User: The target is single-stranded DNA-binding protein from a Saprospiraceae bacterium: MKNLVNRVQLIGHLGKDAEAIDVGNGKRLAKVTLATNNTYYGKDGNKIENTDWHNLVAWGKTAELMTSLGTKGSKMAVSGKISTRHYEDKEGVKKYITEIIVDEFMMVGEKIQKPF
The starting binder is a nanobody: QVQLQESGGGLVQPGGSLTLSCAASGYTRRIIAVGWFRQAPGKENEGVAAITSKGGDTTYADSVKGRFTISRDNAKDTVYLRMNSLKPEDTAIYYCASSNWFSRNSFVYNYWGQGTQVTVSS

In silico complex, binder last:
């Protein structure tokens, strides 16, 4: 079992088309969000559906392929490592963003259109 | 899942030409790349050519560059390998394979056809 220190695996649907970003020096970067849905039952037996959103980042060939193949609603399985960084917004407030640096993905099933 | 069927193999003289076809069926919208591989007697399986499902990017083994051309017809879910200037060294069983999986900077080919024989003999 390699890489137990930092490993994330998710299956979900892309929230938007993957965005290619030119960062200079010929480096390729892609960004996209992935929605994962879970369902559980409350105290009264009511079905509750929850969506978690994940920030995906990819570099190099992975970025190129995700940008070419990743459209809104695509079902995708991803693997990578979690990374948290900070930045300051326009008002000088420190913000944190958690990203998954993807090094592996699989196109899974048929694309779906999110109803909401 | 994905089913692949090769066709177009046969016996050909050195210098001749053949075109192989790989027809895909099933969950074909998940395919991100299709490749041709070959296995000669006593040798390991080797990649010959590949094409991505979007953008049409192609790659070739050095041994076939300039002689082989991979192409696809998305309307028919079919990938072709046009083989020109065939040599006895090209004799092999040719397999079509598809990938829906990209890992560690390479495609993982997880669906395979049964293969078609190409024999180049004088």
Where is the site?

Expert: It spans a target helix (Lys61 to Leu69), a strand (Asp103 to Met107) and the following loop. The binder's CDR3 pairs with the strand through backbone hydrogen bonds, while CDR1 reaches the loop. Numbering is sequential along each chain, with no antibody scheme. All structures and binding outcomes here are computed, not measured.

User: What do the binder's CDR3 mutations Phe102→Pro and Phe107→Pro do?

Expert: They are predicted to be severely damaging, leaving no reliable pose. Binder Phe102 lies against target Lys61, Thr62, Leu65 and Phe105, with a backbone hydrogen bond to Phe105, and binder Phe107 touches target Leu65. Proline has neither an aromatic ring nor a backbone NH, so packing and strand pairing may both suffer.

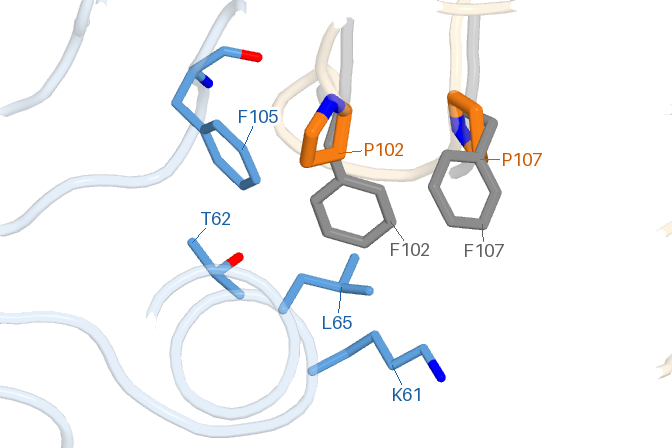
Phe102→Pro and Phe107→Pro on the earlier pose, with old side chains gray, new ones orange, and target Lys61, Thr62, Leu65 and Phe105 blue. The close-ups each come from a single predicted structure, whose polar contacts are dashed; some don't hold up in repeat predictions, and the text doesn't count them.

User: And Ile32→Phe in CDR1?

Expert: This too is predicted to be very damaging. Binder Ile32 sits against target Leu69 and Met107, where helix meets strand. The variant has no dependable placement, perhaps because a rigid ring is too large there.

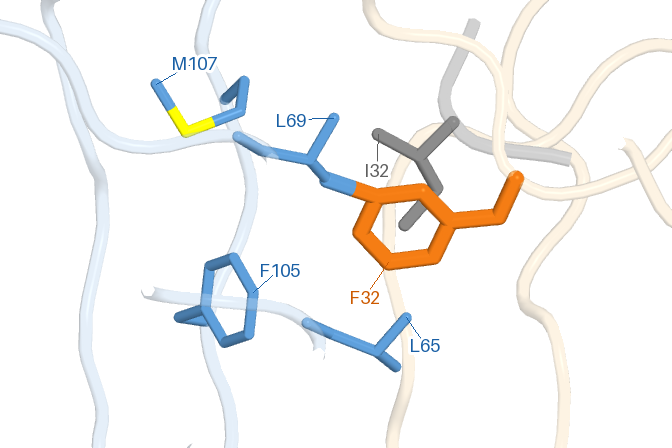
Ile32→Phe beside target Leu65, Leu69, Phe105 and Met107.

User: What about Arg29→Gly, Lys54→His and Phe102→Leu, one in each CDR?

Expert: The trio is predicted to be highly damaging, with no clear pose. It removes binder Arg29's salt bridge to target Glu110, alters a residue grazing target Ser68 and Leu69, and takes away the ring at binder position 102. This trial cannot separate those effects.

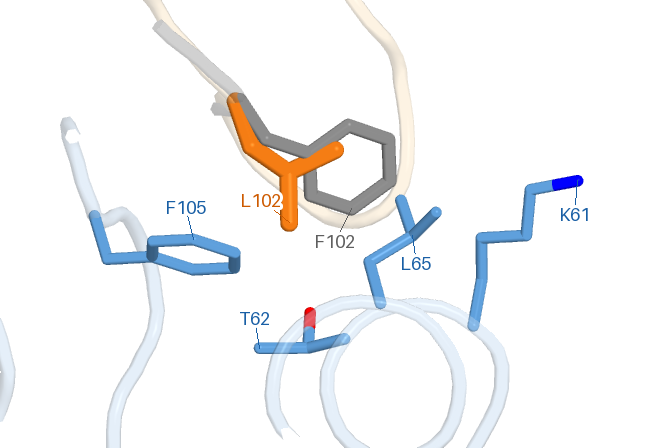
Phe102→Leu among target Lys61, Thr62, Leu65 and Phe105.

User: What does Phe102→Leu do alone?

Expert: It is predicted to be severely damaging by itself, again without a reliable pose. Leucine is hydrophobic but probably too small to fill the space between the target's helix and Phe105.

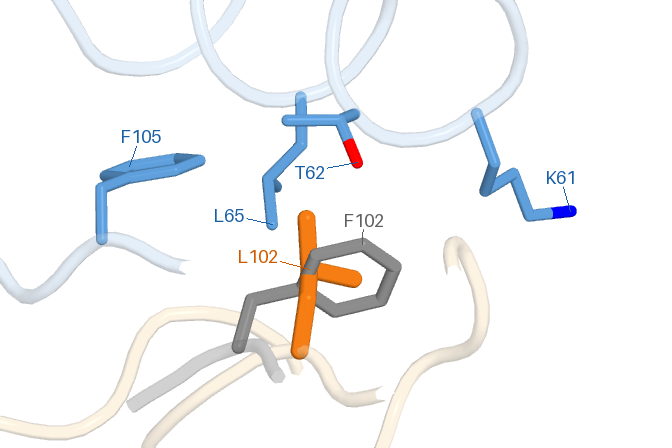
Phe102→Leu with target Lys61, Thr62, Leu65 and Phe105.

User: And Asn100→Asp together with Phe102→Leu?

Expert: The prediction remains strongly damaging, with the placement uncertain. Binder Asn100, in CDR3, hydrogen-bonds to the backbone of target Met107. Aspartate might suit that spot poorly, but the leucine is enough to explain the result.

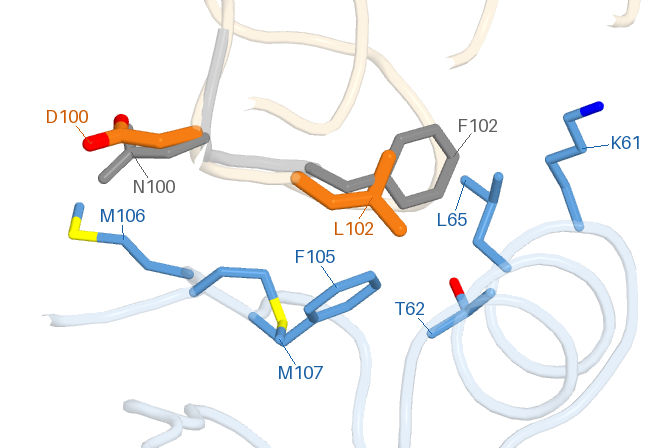
Asn100→Asp and Phe102→Leu on the earlier pose, near target Leu65, Phe105, Met106 and Met107.

User: How does Arg30→Asn in CDR1 fare?

Expert: It is predicted to be advantageous and becomes the baseline. Arginine rests on target Val108 and Gly109, whereas asparagine lies against Met107 and Val108. The shorter side chain may fit the strand's end better, although binder Arg29 loses its packing against target Glu110.

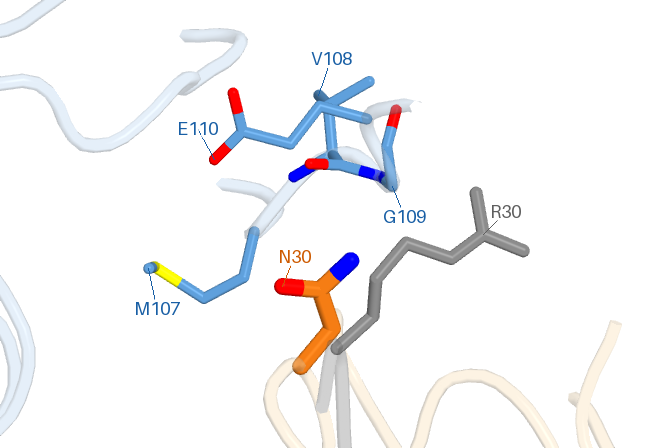
Arg30→Asn beside target Met107, Val108, Gly109 and Glu110.

User: What about Arg29→Asn with Phe102→Trp?

Expert: The pair is predicted to be advantageous, and both carry forward. Binder Arg29 now only brushes target Glu110, and asparagine makes no lasting contact. Tryptophan keeps phenylalanine's contacts and adds a hydrogen bond to target Thr62, a plausible but unisolated source of the gain. Nearby, binder Ser103 loses its hydrogen bond to target Glu104, and binder Arg104 approaches target Arg7.

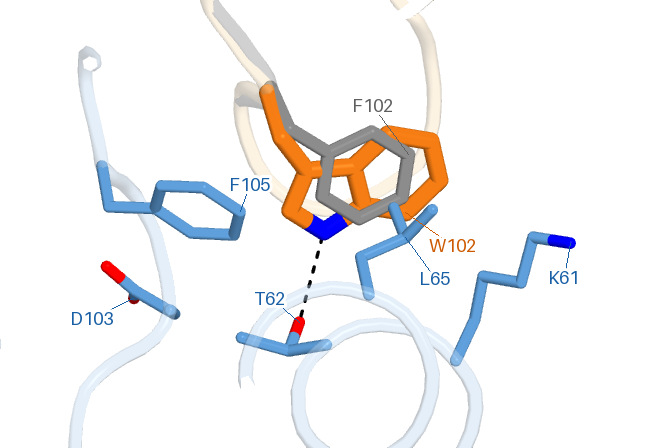
Phe102→Trp among target Lys61, Thr62, Leu65, Asp103 and Phe105.

User: And Arg104→Gly in CDR3?

Expert: It is predicted to be tolerated, with little change, so the baseline stays. Arginine makes a salt bridge and a backbone hydrogen bond with target Asp103, while glycine only skims target Thr62 and Asp103. Relief from repulsion by target Arg7 may offset the loss.

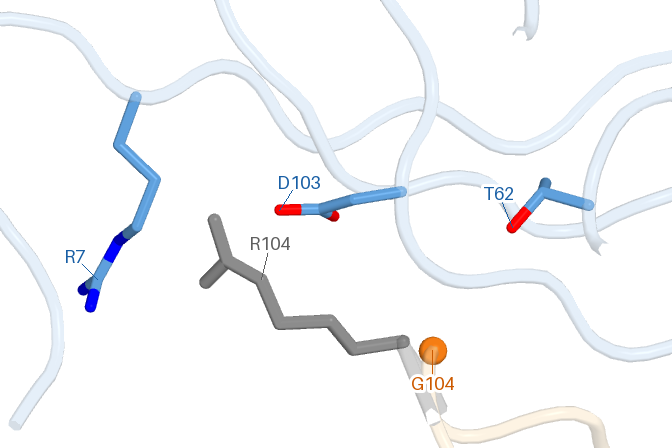
Arg104→Gly near target Arg7, Thr62 and Asp103.

User: What happens with Lys54→Arg in CDR2 and Ser103→Asp in CDR3?

Expert: Together they are predicted to be damaging. Arginine touches target Ser68 and Leu69 as lysine does. Serine rests against target Glu104, and aspartate puts a negative charge beside that acid, so repulsion is the likelier cause.

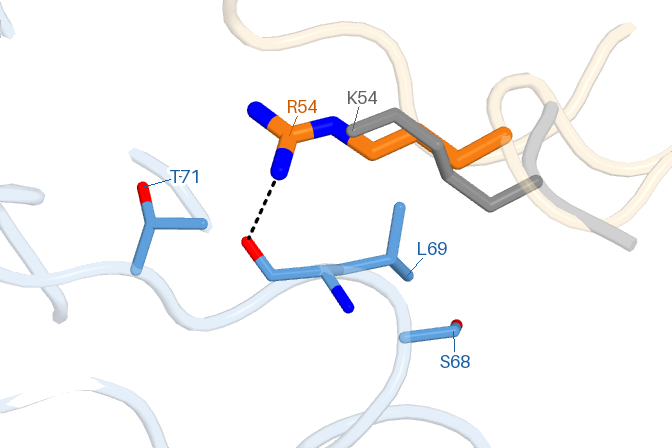
Lys54→Arg beside target Ser68, Leu69 and Thr71.

User: And Ser53→Ala and Gly55→Leu in CDR2, with Ser103→Asn?

Expert: This combination is predicted to be advantageous, and all three join the baseline. Binder position 53 makes no stable contact either way, and Asn103 keeps serine's packing against target Glu104 without adding charge. Leucine reaches target Glu64 and Ser68, which glycine does not. Binder Ile32 also gains target Phe105, while binder Asn30 leaves target Val108. Broader coverage of the helix may help, though no mutation is isolated.

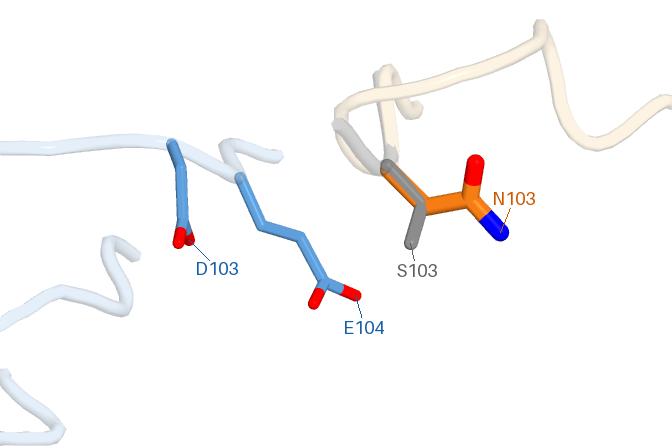
Ser103→Asn beside target Asp103 and Glu104.

User: What about Trp102→Phe, Asn103→Ser and Arg104→Phe?

Expert: These are predicted to be severely damaging, and no trustworthy pose emerges. They remove the side chains that hydrogen-bond to target Thr62 and form the salt bridge with target Asp103. Yet two restore starting residues, and glycine is tolerated at binder position 104, so the contacts do not fully explain so large a drop.

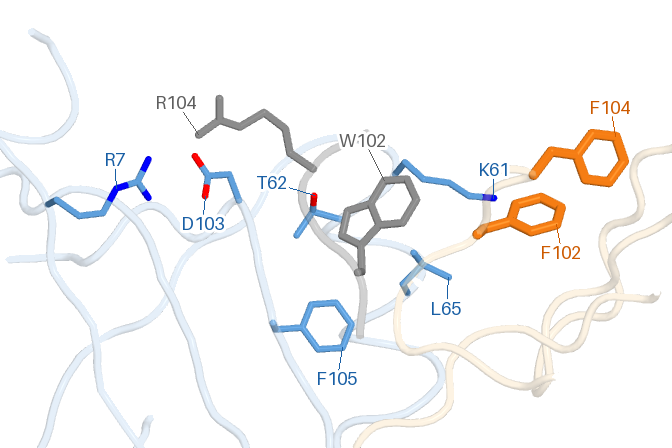
Trp102→Phe and Arg104→Phe on the earlier pose, near target Arg7, Thr62, Asp103 and Phe105.

User: How does Trp101→Met in CDR3 fare?

Expert: It is predicted to be damaging. Tryptophan covers target Glu104 and Met106 and hydrogen-bonds to the glutamate. Methionine keeps only the Met106 contact, and binder Ile32 loses target Phe105. The position seems to need both breadth and a well-placed donor.

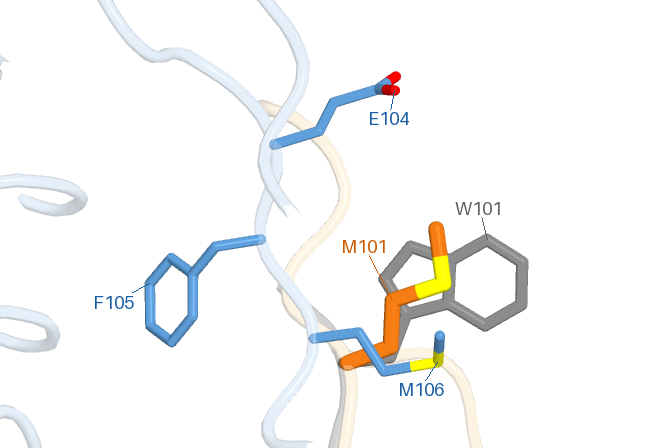
Trp101→Met against target Glu104, Phe105 and Met106.

User: And Tyr27→His with Ile31→Tyr, both in CDR1?

Expert: The predicted effect is damaging. Binder Tyr27 lies on target Gly109 and Glu110 and hydrogen-bonds to the latter, while histidine merely grazes target Ile112. Binder position 31 goes from brushing target Leu69 to packing against Pro115 and Phe116, and the binder's Val34, Asp77 and Val79 also meet that tail. These new contacts apparently fail to compensate.

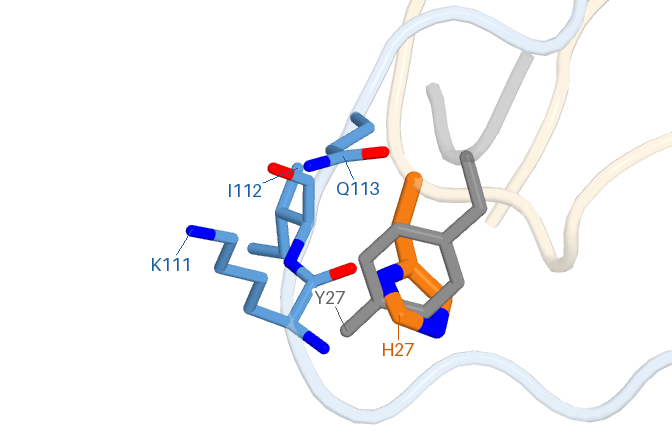
Tyr27→His, with the old binder laid onto the new pose, near target Lys111, Ile112 and Gln113.

User: What about Tyr27→Asn?

Expert: It is predicted to be tolerated, and the baseline is unchanged. Asparagine hardly reaches target Glu110, so tyrosine's packing and hydrogen bond look dispensable. Their loss alone therefore seems not to explain the previous trial.

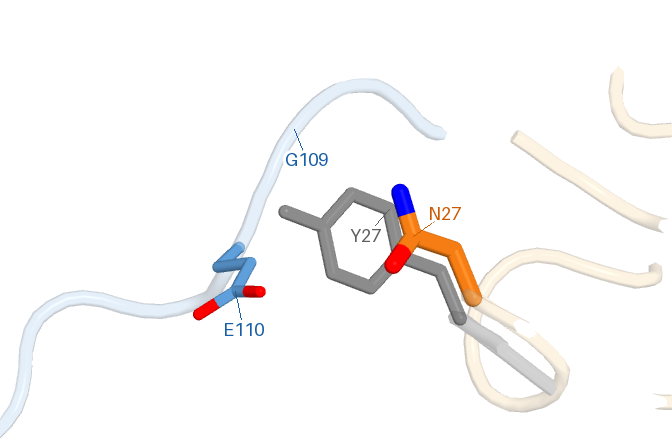
Tyr27→Asn beside target Gly109 and Glu110.

User: And Asn29→Lys?

Expert: The prediction is neutral, and the mutation is not kept. Asparagine only grazes target Leu69 and lysine finds no steady partner, suggesting that this position now contributes little.

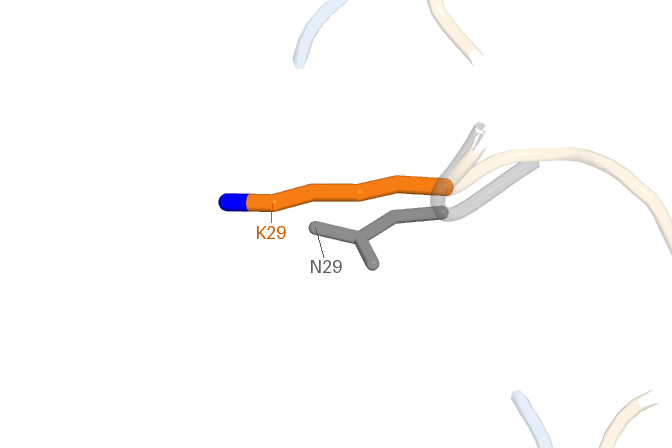
Asn29→Lys, with no target residue close enough to draw.

User: What do Asn30→Tyr, Lys54→Arg and Phe107→Ile do?

Expert: As a set they are predicted to be damaging. Tyrosine spreads across target Met107 to Gly109 but lacks asparagine's hydrogen bond to the Gly109 backbone. Arginine keeps lysine's contacts, while isoleucine loses phenylalanine's hold on target Leu65. Binder Ile32 also trades target Met107 for Leu65. Any of these could matter, including arginine, which appears in another damaging combination.

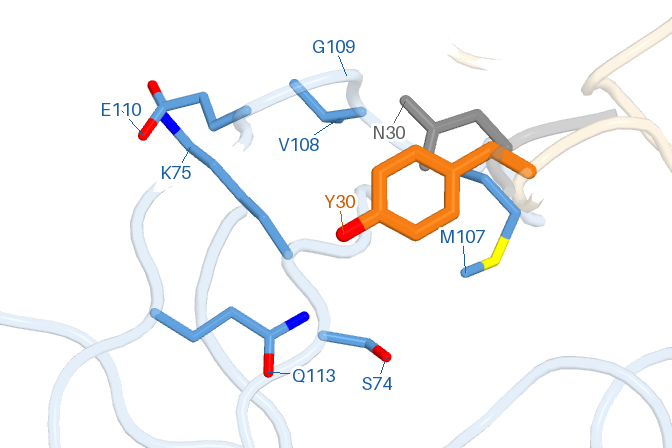
Asn30→Tyr near target Met107, Val108, Gly109 and Glu110.

User: And Tyr27→Phe with Trp101→Arg?

Expert: This pair is predicted to be damaging, and the pose shifts. Phenylalanine loses tyrosine's contacts with the target loop. Arginine keeps target Met106 but, despite its charge, does not take over tryptophan's bond to Glu104. The resemblance to the methionine trial points toward binder position 101.

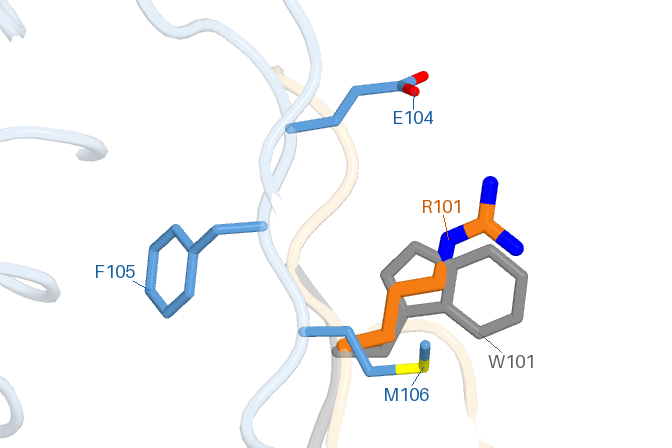
Trp101→Arg against target Glu104, Phe105 and Met106.

User: Which design is best overall?

Expert: It carries Arg29→Asn, Arg30→Asn, Ser53→Ala, Gly55→Leu, Phe102→Trp and Ser103→Asn. It is predicted to be far better than the start, with moderate confidence in its interface. Its sequence is: QVQLQESGGGLVQPGGSLTLSCAASGYTNNIIAVGWFRQAPGKENEGVAAITAKLGDTTYADSVKGRFTISRDNAKDTVYLRMNSLKPEDTAIYYCASSNWWNRNSFVYNYWGQGTQVTVSS

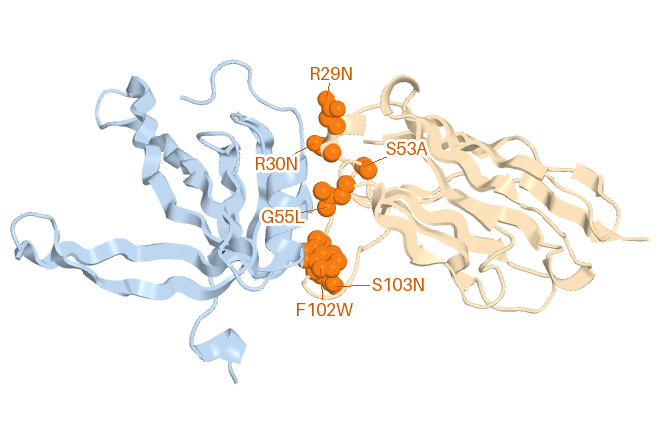
The final complex, with the target pale blue, the binder pale orange and side chains that differ from the start as orange spheres.

User: What does this target want from a binder?

Expert: The predictions favor a CDR3 that pairs with the target strand, with binder positions 100, 102 and 104 bonding to the backbone of target Met107, Phe105 and Asp103. They favor a large aromatic at binder position 102, between helix and strand, and tryptophan at 101 over target Glu104 and Met106.

Around that core, the best model has binder Ile32 against target Leu69, Phe105 and Met107, binder Phe107 on target Leu65, and binder Lys54 and Leu55 along the helix. Neutral asparagine suits binder positions 30 and 103, while 27, 29 and 104 each accept some change.

The predictions argue against leucine at binder position 102, methionine or arginine at 101, and phenylalanine at 32. Less directly, they discourage prolines at 102 and 107 and an acid facing target Glu104.